Designing a minibinder for a HEPN domain-containing protein

An arginine projects from a helix of our target, a HEPN domain-containing protein from a Euryarchaeota archaeon. Its long side chain offers a binder a positive charge, hydrogen-bond donors and a stretch of hydrocarbon to lean against.

Here is the target: MAIRPETKVWWGQAQRDFAIARLTHGERAYDAAVFFCEQASQKALKALILHRTAKMPPRIHNLPELGRLVGVPAKLSRFLAELQPHYIRTRYPDAAGAVTNKIYDGRLSLHFQRGTEKVLDWVRSRLR

And here is the starting minibinder, 69 residues long: SEEEKKIEEFFKELVKAFMKIARKKKSEKEQGKIVQKLMEVLQEFNQMADYGSPEEAFEKLMKKAKKNE

Modelled complex:
């Protein structure tokens, strides 16, 4: 069965966000890299929701909730919970109360990239 | 595909342009503002790449990089 055009858009954008995370990491923009890991994870989960329900994904930014809705494995659920706070911290650094360039380094960026890759791989296997 | 390769190259060029500008800034706070703008530009381009002319979107967004120079 063919994947719906709308699902392909969400999934395609998730894959591009992950590619952007790698590009920004390569330029040492580690806060941007983590931000795009969060975006890739969010869009991948929304693509799967749309795929299964044929309904527009919810306007939810909570990664653990999105993961629960599609039934991610426990290990990925813990990763999504770990990644979730960085949606706010990278997008609104003044509101986070910390200097983001001191929080985000290459090790943390790679950690989130590895977890995000696993999220994308898990979703990909479910989009068949 | 040739279109996907072109879009990837546009992403690379946007990232390089903004980071070149960011590296010239004297303070970490000013560098962070440029990176925040880059994040916005990359999100915008990702959305636009599926709907319309990627070339026109790229040129519009690259002008934003040059204005911050």
């Amino acid at each position: 069965m063919a994947i719906r055009p709308e699902t392909k858009v969400w999934w395609g954008q998730a894959q591009r966000d992950f590619a952007i995370a790698r590009l920004t990491h390569g330029e040492r923009a580690y806060d941007a890299a983590v931000f795009f890991c969060e975006q890739a994870s969010q869009k991948a989960l929304k693509a799967l929701i749309l795929h299964r329900t044929a309904k527009m994904p919810p306007r939810i930014h909570n990664l653990p909730e999105l993961g629960r809705l599609v039934g991610v494995p426990a290990k990925l659920s813990r990763f999504l919970a770990e990644l979730q706070p960085h949606y706010i911290r990278t997008r609104y650094p003044d509101a986070a109360g910390a200097v983001t360039n001191k929080i985000y380094d290459g090790r943390l960026s790679l950690h989130f990239q590895r977890g995000t890759e696993k999220v994308l791989d898990w979703v990909r296997s479910r989009l068949r | 595909s040739e279109e996907e390769k072109k879009i990837e190259e546009f992403f690379k060029e946007l990232v390089k342009a903004f980071m070149k500008i960011a590296r010239k800034k004297k303070s970490e706070k000013e560098q962070g503002k440029i990176v925040q703008k880059l994040m916005e530009v990359l999100q915008e381009f990702n959305q636009m790449a599926d709907y319309g002319s990627p070339e026109e979107a790229f040129e519009k967004l690259m002008k934003k990089a040059k204005k911050n120079e």

That arginine is Arg16, and its helix also carries the target's Gln13, Asp17, Ile20, Leu23, Thr24 and Glu27. The site continues across Phe35 and Phe36 to Thr90 and Arg91, and the binder meets it with two helices. All structures and outcomes here are model predictions, so experiments might show something different.

Round 1. Does the N46G variant show enhanced predicted affinity over the starting design?

Result: No, greatly diminished. On the binder's second helix, Asn46 hydrogen-bonds to the target's Arg16, Asp17 and Gln13 backbone. Glycine has no side chain and only grazes the target's Gln13 and Lys43. Losing that network is the likely cost, perhaps compounded by a more flexible helix. Asn46 stays.

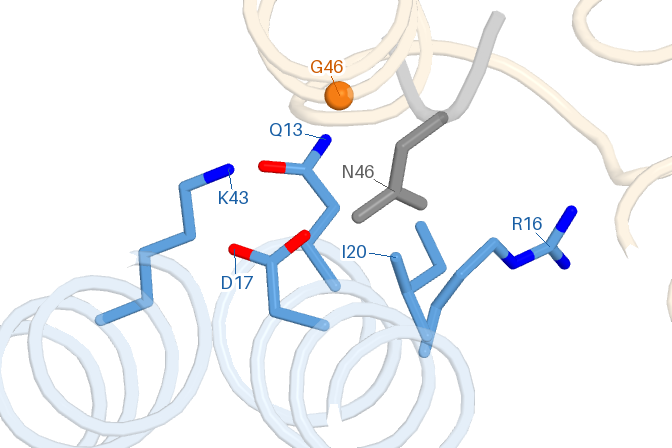
N46G, with the old side chain in gray, the new residue in orange and the target's Gln13, Arg16, Asp17, Ile20 and Lys43 in blue. Each close-up shows one of several predicted models, with close polar atoms joined by dashes; the description keeps to bonds found in a majority of the models.

Round 2. What happens to binding when the binder carries D50S?

Result: Predicted binding improves. A turn farther along the helix, Asp50 forms a salt bridge with the target's Arg16 and a hydrogen bond with its Gln13. Serine hydrogen-bonds to both and nestles against Gln13. The binder's Glu4 now pairs with Arg16, Ile7 rests against that arginine, and Tyr51 reaches the target's Val9. A small neutral side chain may let these neighbors settle closer. D50S is carried forward.

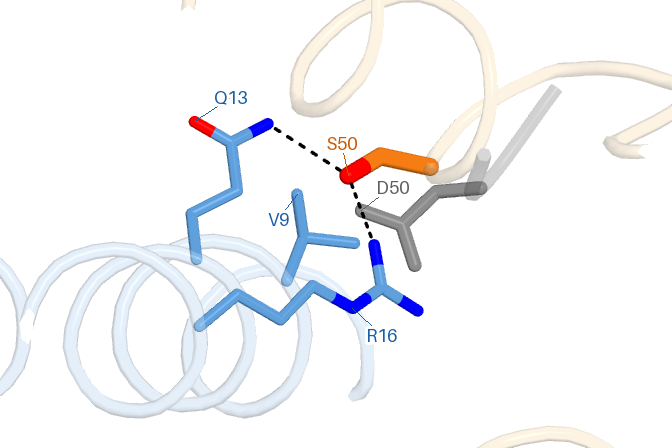
D50S beside the target's Val9, Gln13 and Arg16.

Round 3. True or false: with F11I, the binder no longer binds as well as the best design so far.

Result: False; it is predicted to bind better. On the binder's first helix, Phe11 lies against the target's Arg16 and Ile20, whereas isoleucine meets Ile20 and Leu23. An aliphatic side chain may fit this hydrophobic patch better than a broad ring. F11I is kept.

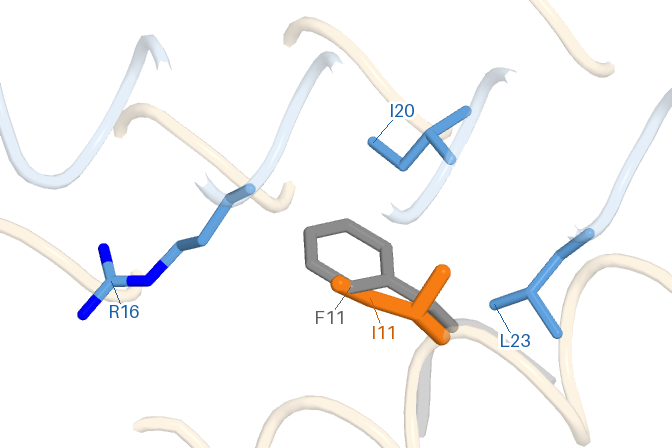
F11I with the target's Arg16, Ile20 and Leu23.

Round 4. Does the I34V variant show enhanced affinity over the best design so far?

Result: No, computed affinity is comparable. Neither side chain at this second-helix position keeps contact with the target, so trimming a methyl group plausibly matters little. Ile34 remains.

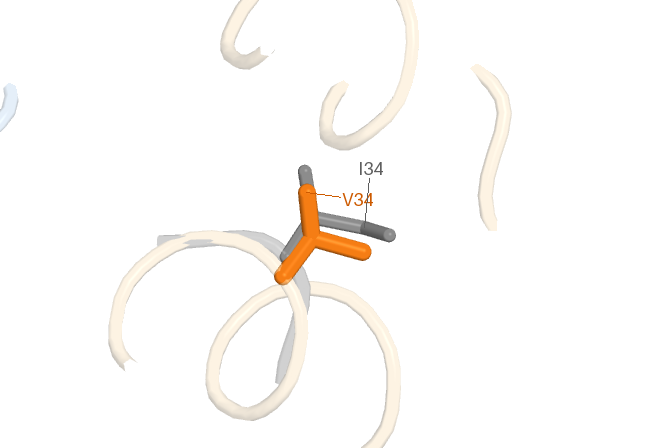
I34V, with no target residue close enough to draw.

Round 5. What happens to binding with E4I+Q43R+S50H?

Result: Predicted binding deteriorates sharply. The binder's Ile4 cannot keep the salt bridge to the target's Arg16. Its Arg43 leaves the target's Phe36 and hydrogen-bonds to the Thr90 backbone, but brings a positive charge close to Arg91. Its His50 touches the target's Trp10 and Gln13 while giving up serine's bond to Arg16. The whole binder shifts, lifting Ile11 off its patch. Charge repulsion is a reasonable suspect, though the three substitutions cannot be separated. None is kept.

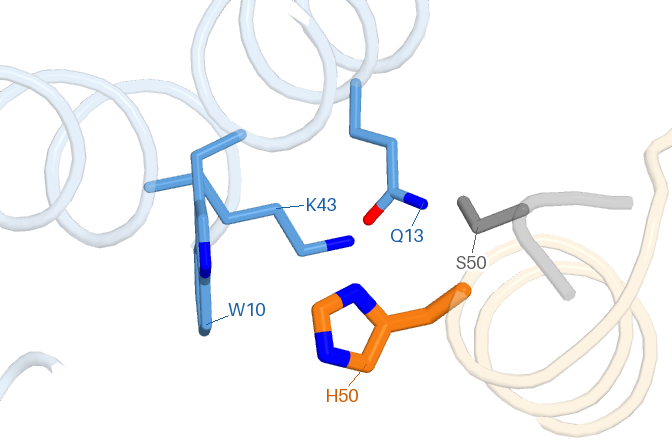
S50H near the target's Trp10, Gln13 and Lys43, with the old binder overlaid on the new pose.

Round 6. True or false: K16R leaves the binder weaker than the best design so far.

Result: False; it is expected to bind about as well. Lysine and arginine at the binder's position 16, on the first helix, both merely brush the target's Glu27, and the charge is unchanged. The lysine stays.

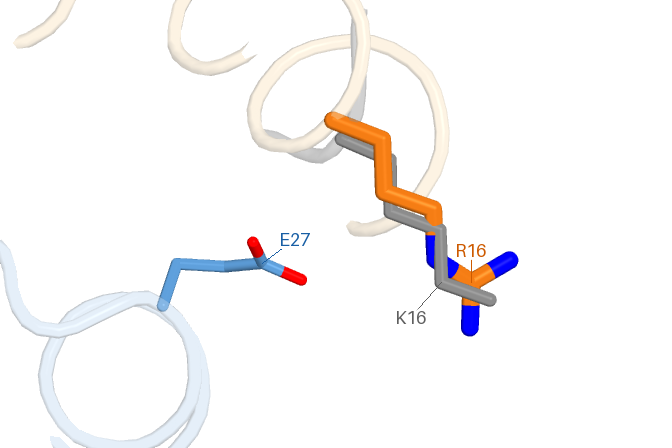
The binder's K16R beside the target's Glu27.

Round 7. Does K12R enhance affinity?

Result: No, predicted affinity is comparable. The binder's Lys12, also on the first helix, leans on the target's Leu23, and arginine does likewise. Presumably either hydrocarbon stem serves. Lys12 is retained.

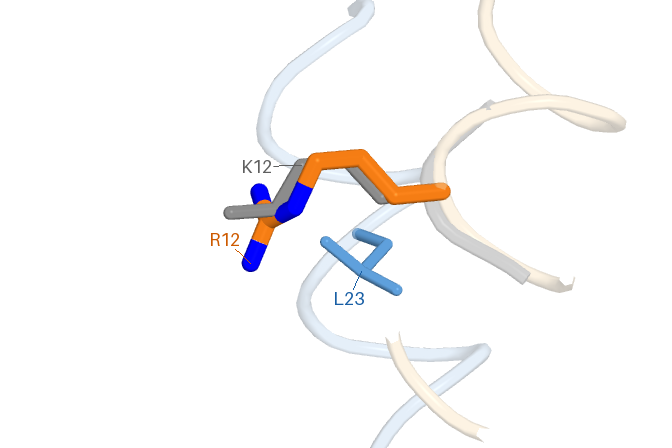
K12R next to the target's Leu23.

Round 8. How does binding respond to F10N?

Result: Modelled binding deteriorates. Neither residue at this first-helix position holds a contact with the target, so direct contacts do not explain it. Elsewhere some contacts form, while the binder's Glu4 and Ile7 leave the target's Arg16 and its Met19 leaves the target's Glu27. Perhaps Phe10 supports the binder's own fold in a way a small polar residue cannot. Phe10 stays.

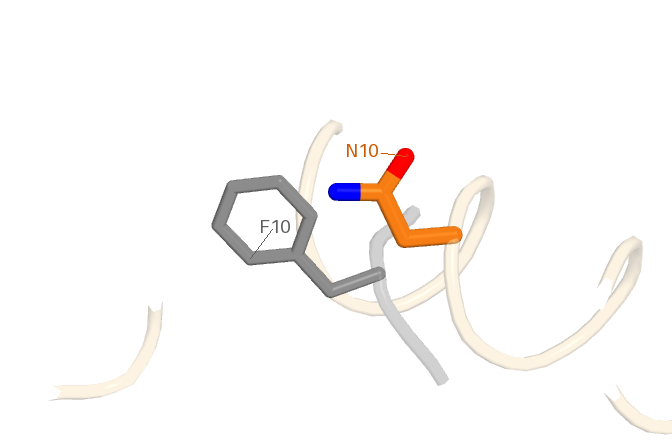
F10N, with no target residue within drawing distance.

Round 9. True or false: with I11M+V15T+E40D, the binder no longer binds as well as the best design so far.

Result: False; predicted binding is better now. The binder's flexible Met11 spans the target's Arg16, Ile20 and Leu23, combining what phenylalanine and isoleucine each reached. A turn away, Thr15 keeps valine's contacts with the target's Thr24 and Glu27 but releases Leu23. On the second helix, Glu40 hardly met the target's Arg91, whereas the shorter Asp40 forms a salt bridge with it. The binder's Gln36 and Gln43 also gain contacts with that arginine. Broader packing and charge pairing may both help, but no single substitution can claim the gain. All three are carried forward.

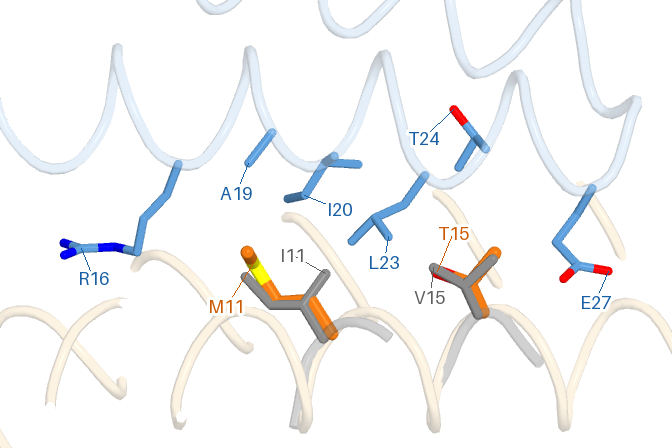
I11M+V15T along the target's Arg16, Ala19, Ile20, Leu23, Thr24 and Glu27.

Round 10. Does the E8G+N46E+Y51H variant show enhanced affinity?

Result: No, computed affinity is much diminished. The binder's Glu46 makes salt bridges with the target's Arg16 and Lys43, but replaces asparagine's hydrogen bond to Asp17 with a meeting of negative charges. His51 loses tyrosine's contact with the target's Val9. Position 8 hardly touches the target either way, though glycine could loosen the first helix, where Thr15 and Arg23 lose contacts with the target's Glu27. Any of these may outweigh the new salt bridges, and the set is dropped.

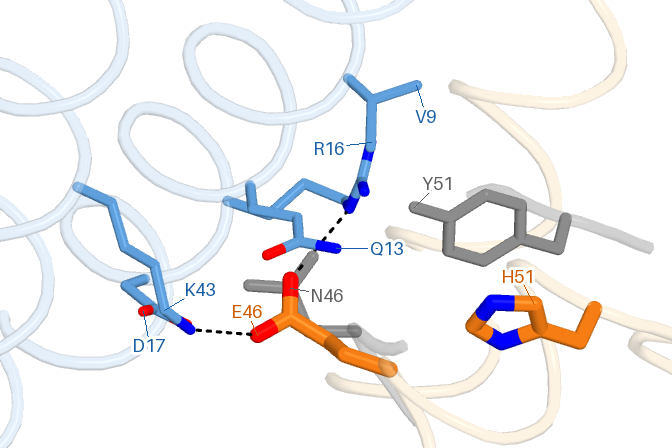
N46E+Y51H among the target's Val9, Gln13, Arg16, Asp17 and Lys43.

Round 11. What happens to binding when the binder carries L38A?

Result: Predicted binding stays about level. Leu38, on the second helix, only skims the target's Thr24, and alanine has no lasting contact. The binder's Met39 slips from the target's Asp31 at no evident cost. Leu38 seems peripheral to the interface and is left in place.

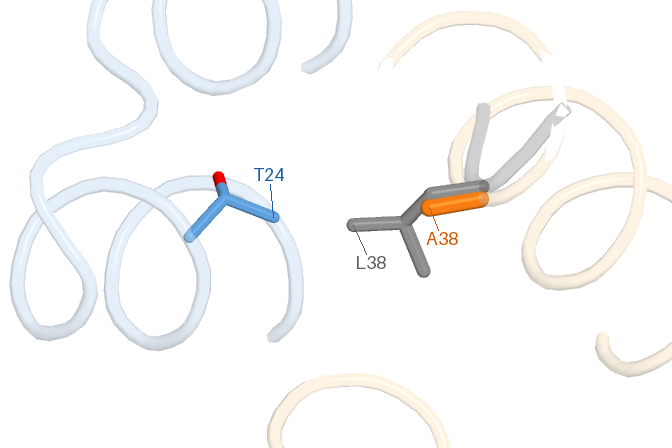
L38A near the target's Thr24.

Round 12. True or false: the M39N variant binds less well than the best design so far.

Result: True, as predicted by the modelling. In the middle of the second helix, Met39 lies across the target's Asp31, Ala32, Phe35, Phe36 and Arg91. Asparagine reaches only the alanine and the phenylalanines, and the binder's Gln36 and Asp40 lose their hold on Arg91. A short polar amide is probably a poor partner for this largely hydrophobic surface. Met39 stays.

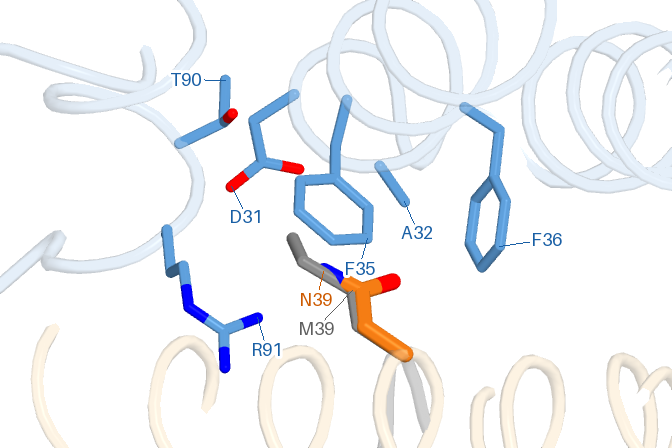
M39N with the target's Asp31, Ala32, Phe35, Phe36, Thr90 and Arg91.

Round 13. Does M19F enhance affinity over the best design so far?

Result: No, modelled affinity is diminished. Both side chains touch the target's Glu27 and Ala29, but their first-helix neighbors change. The binder's Thr15 leaves the target's Thr24 and Glu27, and its Arg23 loses a hydrogen bond to the Glu27 backbone. The rigid ring may prop this end of the helix away. Met19 is retained.

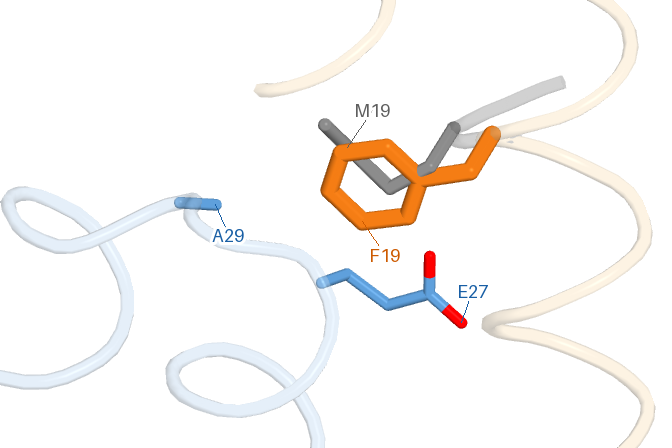
M19F beside the target's Glu27 and Ala29.

Round 14. What becomes of binding with T15M+E28D+L38R?

Result: It is predicted to deteriorate greatly. The binder's Met15 adds contact with the target's Leu23, while Asp28, early in the second helix, loses glutamate's hydrogen bond to the target's Asn101. Arg38 merely grazes the target's Ala29, Asp31 and Ala32. The binder's Ile7 and Met11 also part from the target's Arg16, and Met19 from its Glu27. Extra bulk may unseat the first helix, but the blame cannot be apportioned. None is kept.

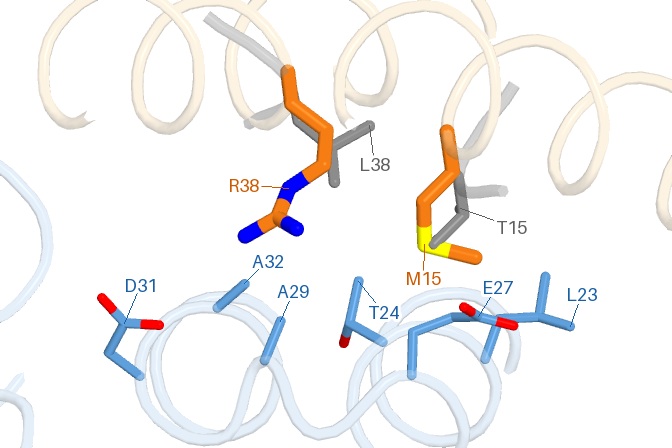
T15M+L38R with the target's Leu23, Thr24, Glu27, Ala29, Asp31 and Ala32.

Round 15. True or false: with M39E, the binder no longer binds as well as the best design so far.

Result: True, it is expected to bind less well. Glutamate still meets the target's Ala32, Phe35 and Phe36 and forms a salt bridge with Arg91, but sits near the like-charged Asp31. The binder's Gln36 loses its bonds to the target's Thr90 and Arg91. Together with M39N, this suggests that the position prefers a hydrophobic side chain. Met39 stays again.

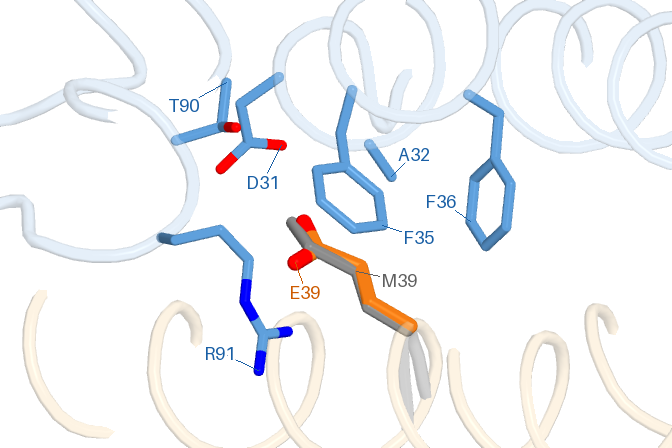
M39E among the target's Asp31, Ala32, Phe35, Phe36, Thr90 and Arg91.

Round 16. Does the M19K+R23H+N46H variant show enhanced affinity?

Result: No, predicted affinity is far lower. The variant cannot be placed reliably on the target, so its contacts are unknown. We can say what is replaced: Met19's packing against the target's Glu27 and Ala29, Arg23's salt bridge with that glutamate, and Asn46's hydrogen-bond network. Disturbing both ends of the interface together may be too much. The set is discarded.

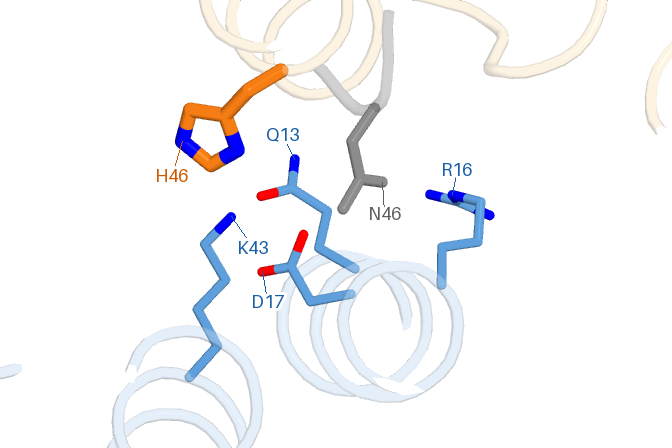
N46H, overlaid on the earlier design's pose, near the target's Gln13, Arg16, Asp17 and Lys43.

Round 17. What happens to binding when the binder carries E28R+L42P+Q43L?

Result: Computed binding deteriorates severely. The binder's Arg28 keeps a hydrogen bond to the target's Asn101 and gains a salt bridge with Asp31, but the binder moves. Pro42 loses leucine's contacts with the target's Ile20 and Phe36. Gln43 had touched the target's Phe35 and Phe36 and bonded to Gln39 and Arg91, whereas Leu43 lands by its Val9, Gly12, Gln13 and Arg16. Proline, lacking a backbone amide hydrogen, may distort the second helix, although it is not tested alone. None is kept.

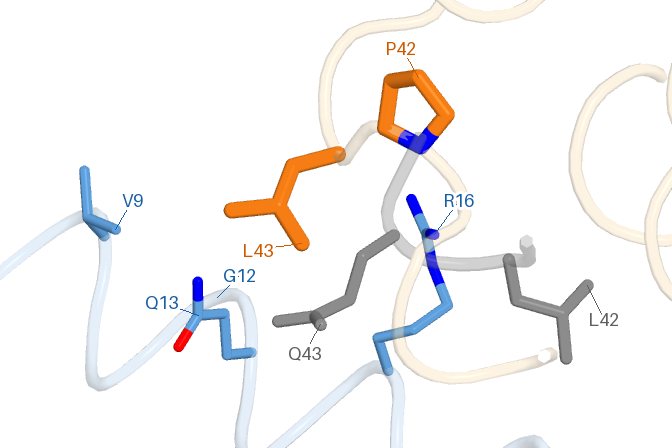
L42P+Q43L near the target's Val9, Gly12, Gln13 and Arg16, with the old binder overlaid on the new pose.

The best design overall comes from round 9. It carries F11M+V15T+E40D+D50S relative to the start and is predicted to bind far better, with a confidently modelled interface.

Its sequence is: SEEEKKIEEFMKELTKAFMKIARKKKSEKEQGKIVQKLMDVLQEFNQMASYGSPEEAFEKLMKKAKKNE

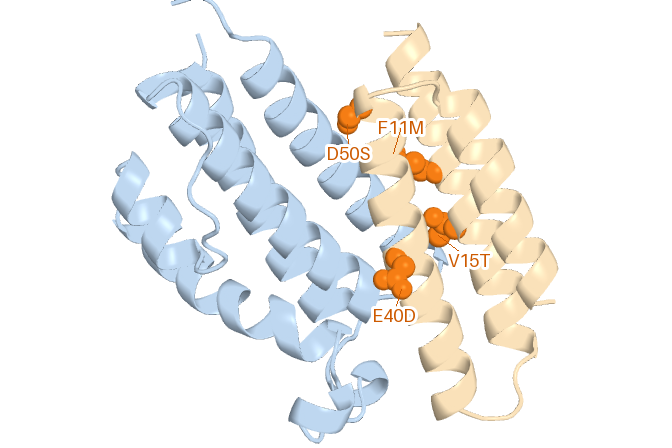
The whole final complex, with the target pale blue, the binder pale orange and the side chains that differ from the start as orange spheres.

So what does this target want? On the binder's first helix, the predictions favor an aliphatic residue at position 11 over the target's Ile20 and Leu23, with methionine also reaching Arg16. They favor flexible Met19 over phenylalanine, flanked by compact Thr15 and by Arg23, which pairs with the target's Glu27.

On the second helix, they favor hydrophobic Met39 and Leu42 around the target's Phe36, with polar Gln36, Asp40 and Gln43 engaging its Arg91. Neutral hydrogen-bonding side chains, Asn46 and Ser50, suit the target's cluster of Gln13, Arg16 and Asp17. The evidence is most direct at binder positions 11, 19, 39, 46 and 50, each of which is changed on its own.

The predictions disfavor asparagine or glutamate at binder position 39, glycine at 46, and trading Phe10 for asparagine even though it makes no steady target contact. Less certainly, they warn against proline within a helix and against placing like charges beside the target's Asp17, Asp31 or Arg91, even when the new side chain gains a bond elsewhere.